# Designing a minibinder against the Sis1 J domain

The target is the J domain of Sis1 from Saccharomyces cerevisiae.

Target sequence: ETKLYDLLGVSPSANEQELKKGYRKAALKYHPDKPTGDTEKFKEISEAFEILNDPQKREIYDQYGLE

Starting binder sequence: SMNVDGVPPDEMNDEELAFAEKQTERYLVMFKQILREFQEELANGEGDDDTEIYIEKSKALIRRLERKLRRIRELRRLRQ

A model of the two together, with the target as the first chain:
């Protein structure tokens, strides 16, 4: 399962720096106050980063997916 | 559970304005840090092809959030 990585626009093998850069770009792209923003997508991106930027949560996600 | 994302300040009630003020302040802290990080990458030679574009996008969003925050604060004062 690669859904969270896809939301950040990064590889499942992304290192910490690549995850952070992907998050920054996605957050800028979808912020609700932009004309092209998307409140639900911005929330999903924020949640994806919360999971993937925590090594323990990331390991669980890589093994079991979202559930 | 309050969601004011994308709602114009002029359409918010007083509780929404108070929440949006704090939320917008948090977004400003967040995106100012994002801007600094892109600027550091460029200065260190670690930027990629679009780093300068993302610097400009960050600045533009920050200016928009600052205008929104000023309007929120103005409305809160006028309704006091």
């Amino acid at each position: 399962e690669t859904k969270l990585y896809d939301l950040l626009g990064v590889s499942p093998s992304a290192n910490e720096q690549e995850l952070k850069k992907g998050y920054r770009k996605a957050a800028l792209k979808y912020h609700p106050d932009k004309p092209t923003g998307d409140t639900e997508k911005f929330k999903e991106i924020s949640e994806a980063f919360e999971i993937l930027n925590d090594p323990q949560k990331r390991e669980i996600y890589d093994q079991y997916g979202l559930e | 559970s309050m969601n004011v994302d994308g709602v114009p300040p002029d359409e918010m009630n007083d509780e929404e304005l108070a929440f949006a003020e704090k939320q917008t302040e948090r977004y400003l802290v967040m995106f100012k840090q994002i801007l600094r990080e892109f600027q550091e990458e460029l200065a260190n030679g670690e930027g990629d092809d679009d780093t300068e574009i993302y610097i400009e996008k960050s600045k533009a969003l920050i200016r928009r959030l600052e205008r929104k925050l000023r309007r929120i604060r103005e409305l809160r004062r006028l309704r006091q």

Every structure and binding outcome described here is computed rather than measured.

Design 1. The swaps D48E/R64L are made in the starting binder. Its loop residue D48 forms salt bridges with target K21 and K25, while R64, in helix 2, touches target D33 and P35 and hydrogen-bonds to the D33 backbone. The result is predicted to bind better and becomes the working design. E48 keeps both bridges, and L64 rests against D33 without the hydrogen bond. The longer glutamate may reach the lysines more comfortably, though either swap could be responsible.

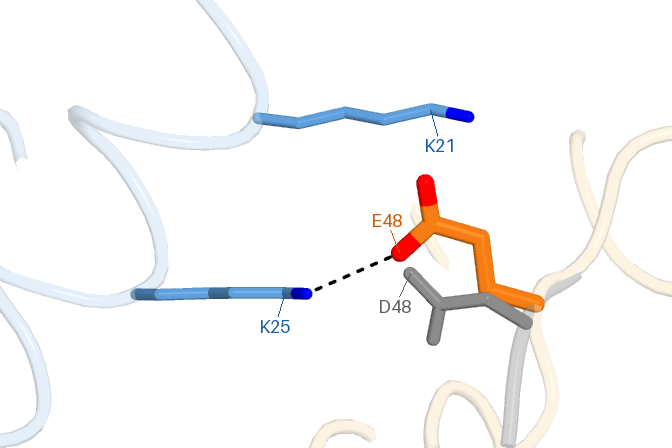
D48E beside target K21 and K25, with the old side chain gray, the new one orange and target residues blue. Throughout, dashed lines are the polar contacts of just the one model drawn; the text counts only contacts that most of the models share.

Design 2. F38D/E48Y/L64H changes F38, which lies in helix 1 against target R24 and L28, along with the lysine-bridging E48 and L64, next to target D33. Predicted binding is far worse, and the swaps are dropped. The binder has no reliable placement, so new contacts cannot be read. Removing both an aromatic surface and a paired charge is a plausible cause.

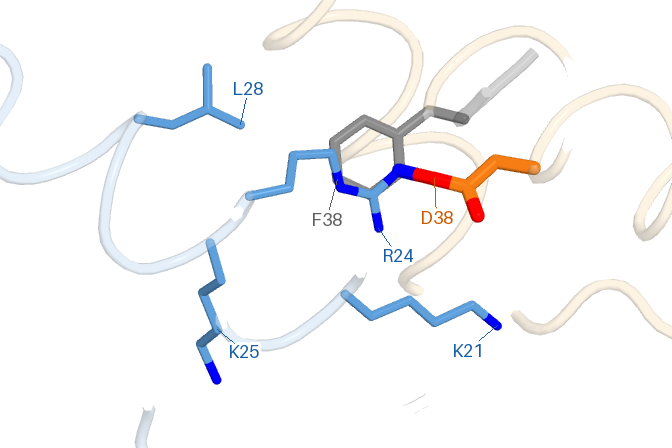
F38D with target K21, R24, K25 and L28.

Design 3. In D5S/E41Q, two binder acids become neutral. Loop residue D5 touches target P32 and T39, and E41 in helix 1 pairs with target K21 and R24. This design is predicted to bind far worse and is set aside. S5 reaches only P32, and Q41 merely grazes the two basic residues. Glutamine is about the size of glutamate, suggesting that the missing charge contributes.

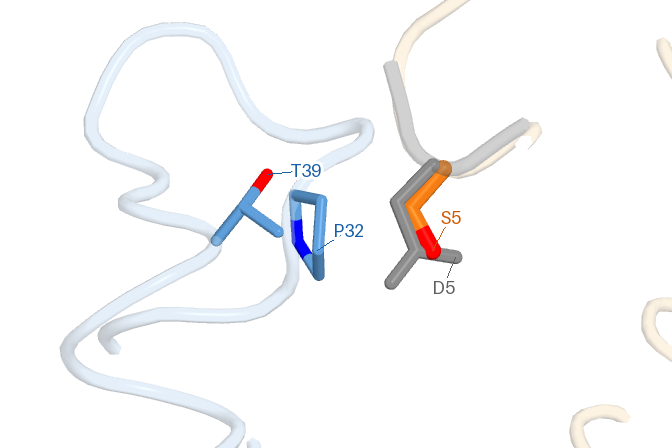
D5S with target P32 and T39.

Design 4. D5S/L65I replaces D5, beside target P32 and T39, and L65, a helix 2 residue that brushes target H31 and D33. The prediction is for worse binding, so the working design stands. I65 settles against H31, but S5 again misses T39, and binder G6 loses a backbone hydrogen bond to D33. Serine may be too short to secure this loop.

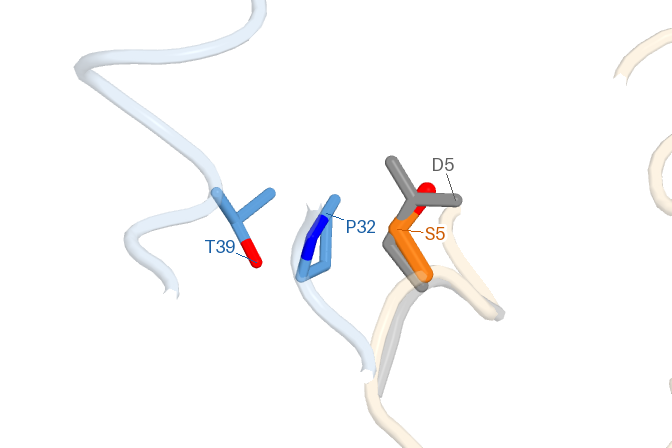
The D5S swap near target P32 and T39.

Design 5. Y27D/D49G/L61F involves both helices and the loop between them. Y27 in helix 1 leans on target H31 and F42, D49 has no steady partner, and L61 in helix 2 meets target L28, H31 and K34. Predicted to bind slightly better, this becomes the working design. D27 hydrogen-bonds to H31, although it sits near the like charge of target D33. F61 keeps the leucine's partners and adds D33. The new bond and broader ring may narrowly outweigh that repulsion and the contacts lost elsewhere.

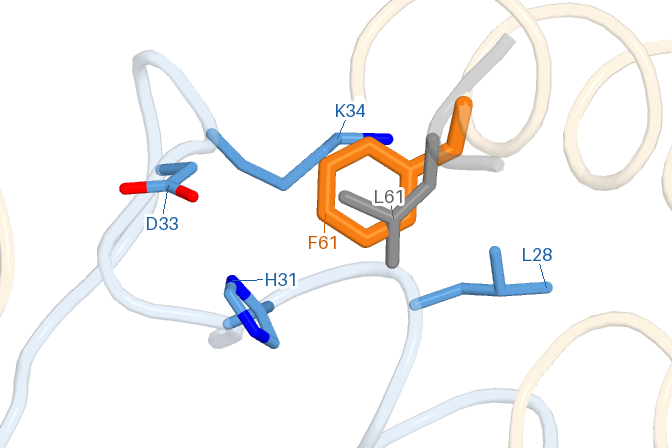
L61F among target L28, H31, D33 and K34.

Design 6. V7K/E48D/F61L alters V7, a loop residue without steady target contact, and reverses two earlier swaps. E48 bridges target K21 and K25, and F61 covers target L28, H31, D33 and K34. Predicted binding is about the same, and the working design is retained. K7 finds no partner, D48 keeps both bridges, and L61 holds L28 and H31. Barring effects that cancel, either acid seems acceptable at 48 and either hydrophobic residue at 61.

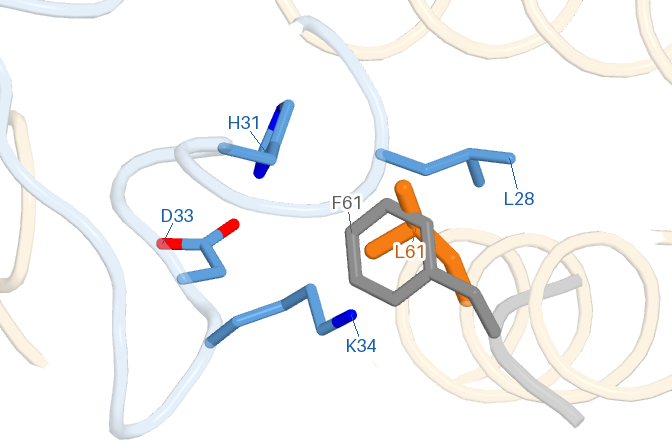
F61L among target L28, H31, D33 and K34.

Design 7. M2I/E46T/Y54M replaces two loop residues, the unengaged M2 and E46, which skims target Q17 and K21, plus Y54, lying in helix 2 against target K25. The design is predicted to bind slightly worse and is not kept. M54 still meets K25, and the T46 backbone hydrogen-bonds to K21. However, binder E41 and E48 both lose their salt bridges to K21, which may explain the small cost.

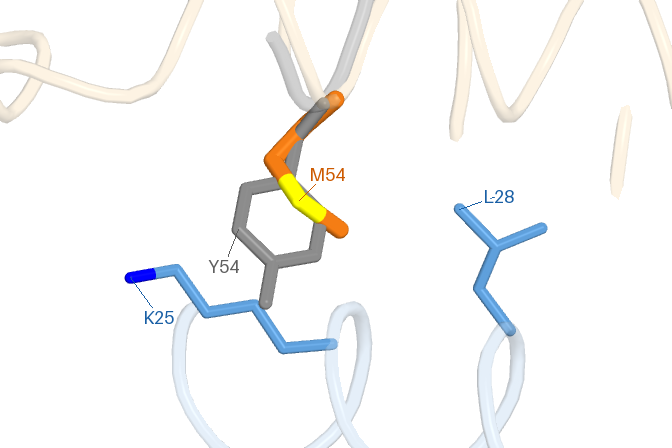
Y54M with target K25 and L28.

Design 8. D5M/D27Y/F38E changes the residues that hydrogen-bond to target T39 and H31, respectively, and the ring resting on target R24. Binding is predicted to be far worse, and nothing carries forward. The binder shifts, with M5 meeting target P32 and F42, and Y27 meeting target F42 and S46. E38 gains a salt bridge to R24 while binder E37 loses its own, so the added acid may simply displace an existing partner.

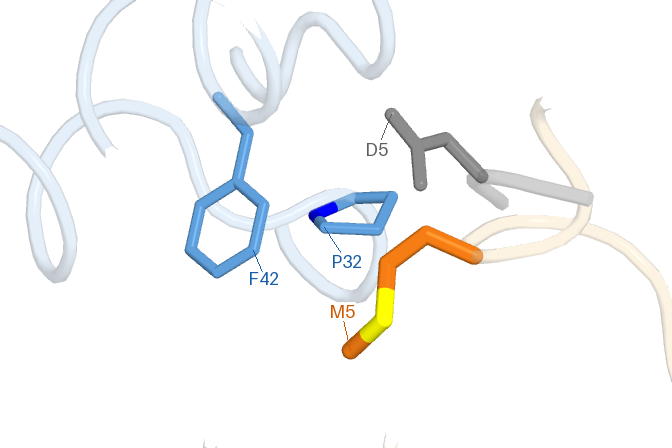
D5M with target P32 and F42, the old binder overlaid on the new pose.

Design 9. D5S/M30G alters D5, hydrogen-bonded to target T39, and M30, which reaches from helix 1 to target Y23. The pair is discarded because it is predicted to bind far worse. S5 retains only target P32, and G30 has no lasting contact. Glycine also tends to destabilize helices, which could compound the loss at T39.

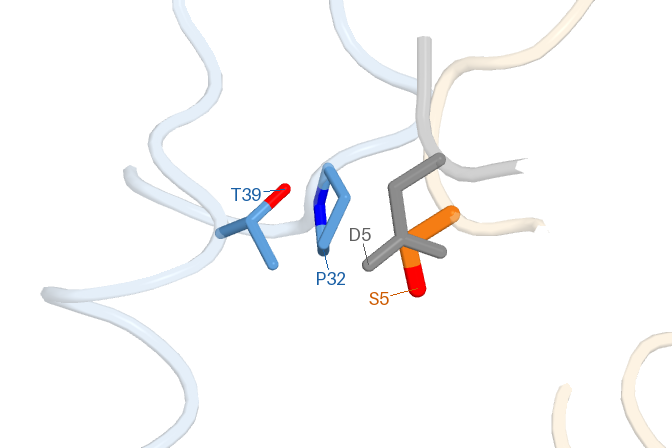
D5S shown against target P32 and T39.

Design 10. The swaps are N3L/E37Y/F61T. Loop residue N3 has no steady partner, E37 in helix 1 forms a salt bridge with target R24, and F61 spans the patch around target L28 and H31. Modelled binding is far worse, leaving the working design unchanged. No dependable binding arrangement emerges. Tyrosine cannot replace the charge, and threonine offers much less nonpolar surface, so both may contribute.

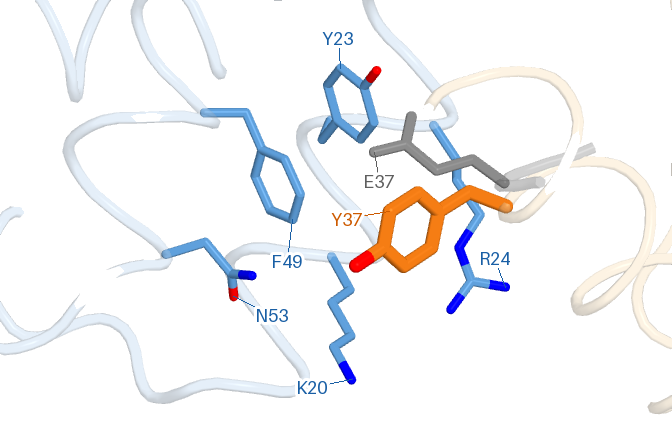
E37Y with target K20, Y23, R24, F49 and N53, the old binder overlaid on the new pose.

Design 11. D27N/F38I/E48R changes D27 at target H31, F38 at target R24, and E48 at target K21 and K25. This combination is predicted to bind far worse and is dropped. Its position on the target is too uncertain to assign contacts. Placing a positive arginine by two lysines is a likely liability, although the other swaps may also matter.

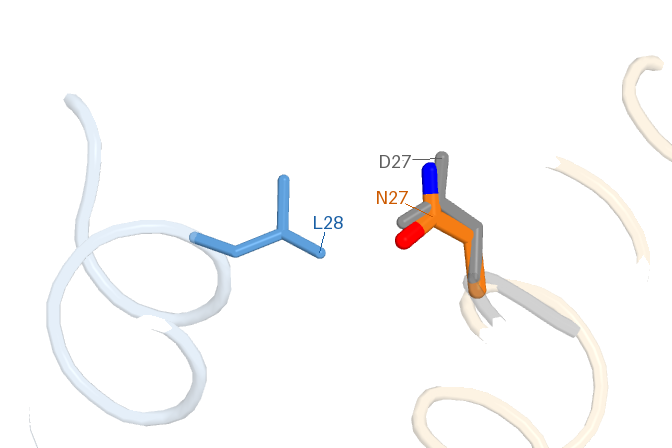
D27N with target L28, the old binder overlaid on the new pose.

Design 12. E15D/M30L/I72V exchanges M30, against target Y23, and two residues without steady target contacts, E15 in helix 1 and I72 in helix 2. It is predicted to bind slightly better, and all three swaps enter the working design. L30 only brushes target Y23 and F42, while D15 and V72 remain unengaged. The contacts do not explain the gain.

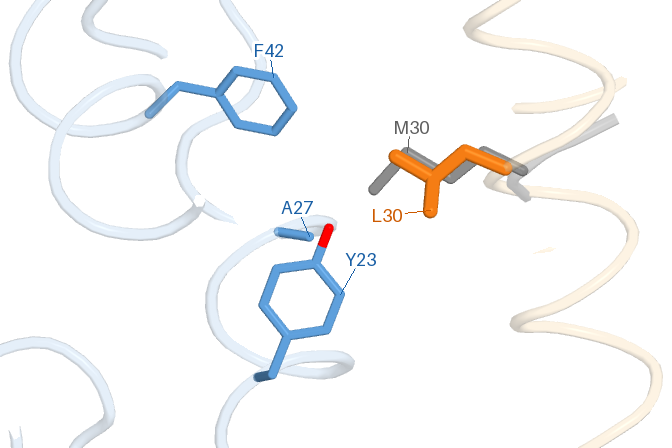
M30L with target Y23, A27 and F42.

Design 13. F31I/K57V replaces F31, seated in helix 1 against target A27, L28 and H31, and K57, which grazes L28 from helix 2. Far worse binding is predicted, so neither swap stays. I31 holds only L28, V57 skims target K34, and binder E48 loses both salt bridges. A smaller, branched side chain probably cannot cover the surface that the ring does.

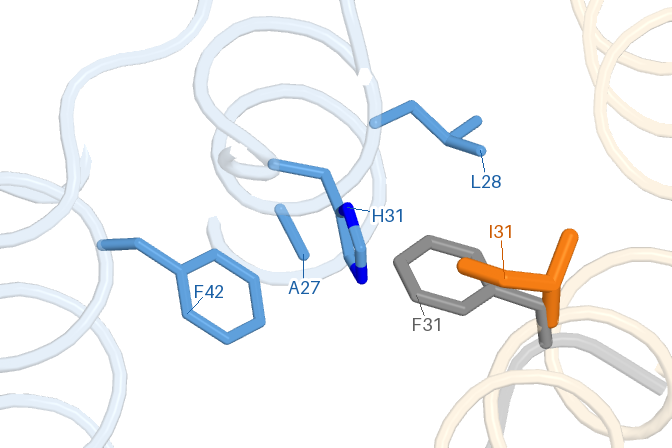
F31I with target A27, L28, H31 and F42.

Design 14. F31V/Y54E/S58M changes three binder residues around target L28. F31 also touches target A27 and H31, Y54 also touches target K25, and S58 meets L28 from helix 2. The design is predicted to bind far worse and is set aside. Without a trustworthy modelled complex, explanations are tentative: valine may leave a gap, and methionine may crowd the space that serine occupies.

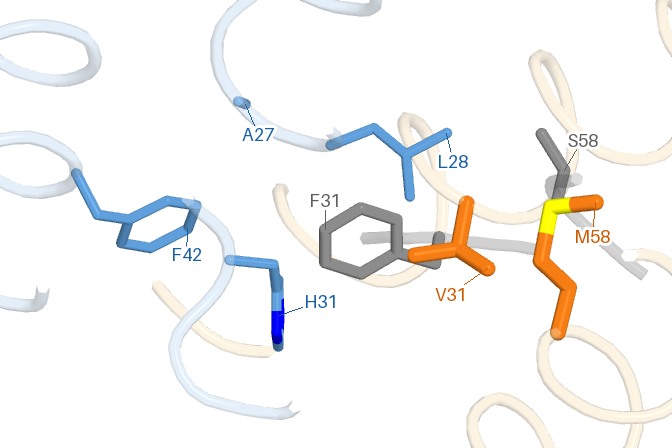
F31V/S58M with target A27, L28, H31 and F42.

Design 15. D27Y/F38L/S58A alters the binder's hydrogen bond to target H31 and its contacts with target R24 and L28, respectively. Predicted binding is far worse, and the working design stands. Y27 lies against target H31 and F42 without the hydrogen bond, while L38 and A58 keep their partners. Elsewhere, binder D5 separates from target T39. The lost polar contacts and the missing ring at 38 are both possible causes.

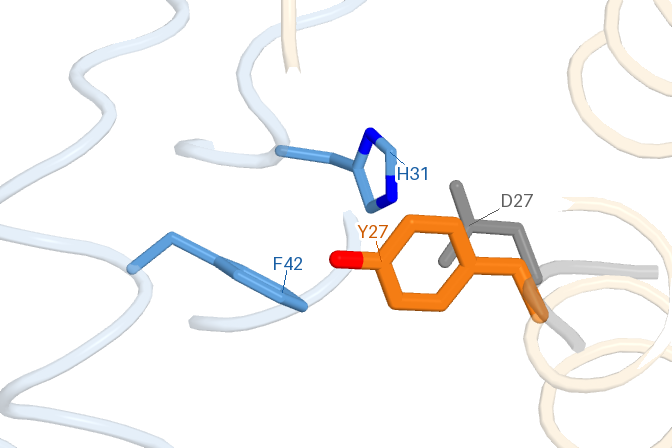
D27Y with target H31 and F42.

The best design overall is design 12, which carries E15D/Y27D/M30L/D48E/D49G/L61F/R64L/I72V. It is predicted to bind far better than the starting binder, and its interface is modelled with confidence.

Final sequence: SMNVDGVPPDEMNDDELAFAEKQTERDLVLFKQILREFQEELANGEGEGDTEIYIEKSKAFIRLLERKLRRVRELRRLRQ

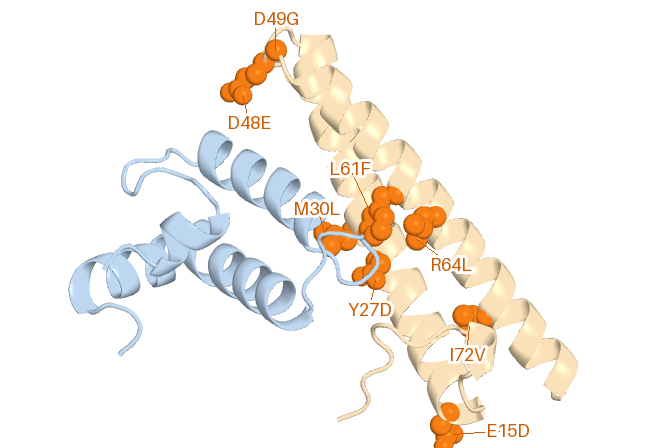
The final complex, with the target pale blue, the binder pale orange and side chains that differ from the start as orange spheres.

Against this target, the predictions favor a nonpolar core flanked by acids. Binder E37, E41, E48 and D50 pair with the basic patch of target K21, R24 and K25, and aspartate also appears to serve at 48. Binder F31 and a large hydrophobic residue at 61, phenylalanine or leucine, cover target L28 and H31. Binder I34 and F38 lie along target R24, with Y54 and the small S58 beside target L28. Polar contacts complete the interface: binder D5 with target T39, binder D27 with target H31, and binder K68 with target D33.

The predictions disfavor replacing the rings at 31 or 38, giving up D5, removing or reversing the charges facing the basic patch, and putting glycine at 30. Because every swap is tested alongside others, these preferences remain inferences about individual positions.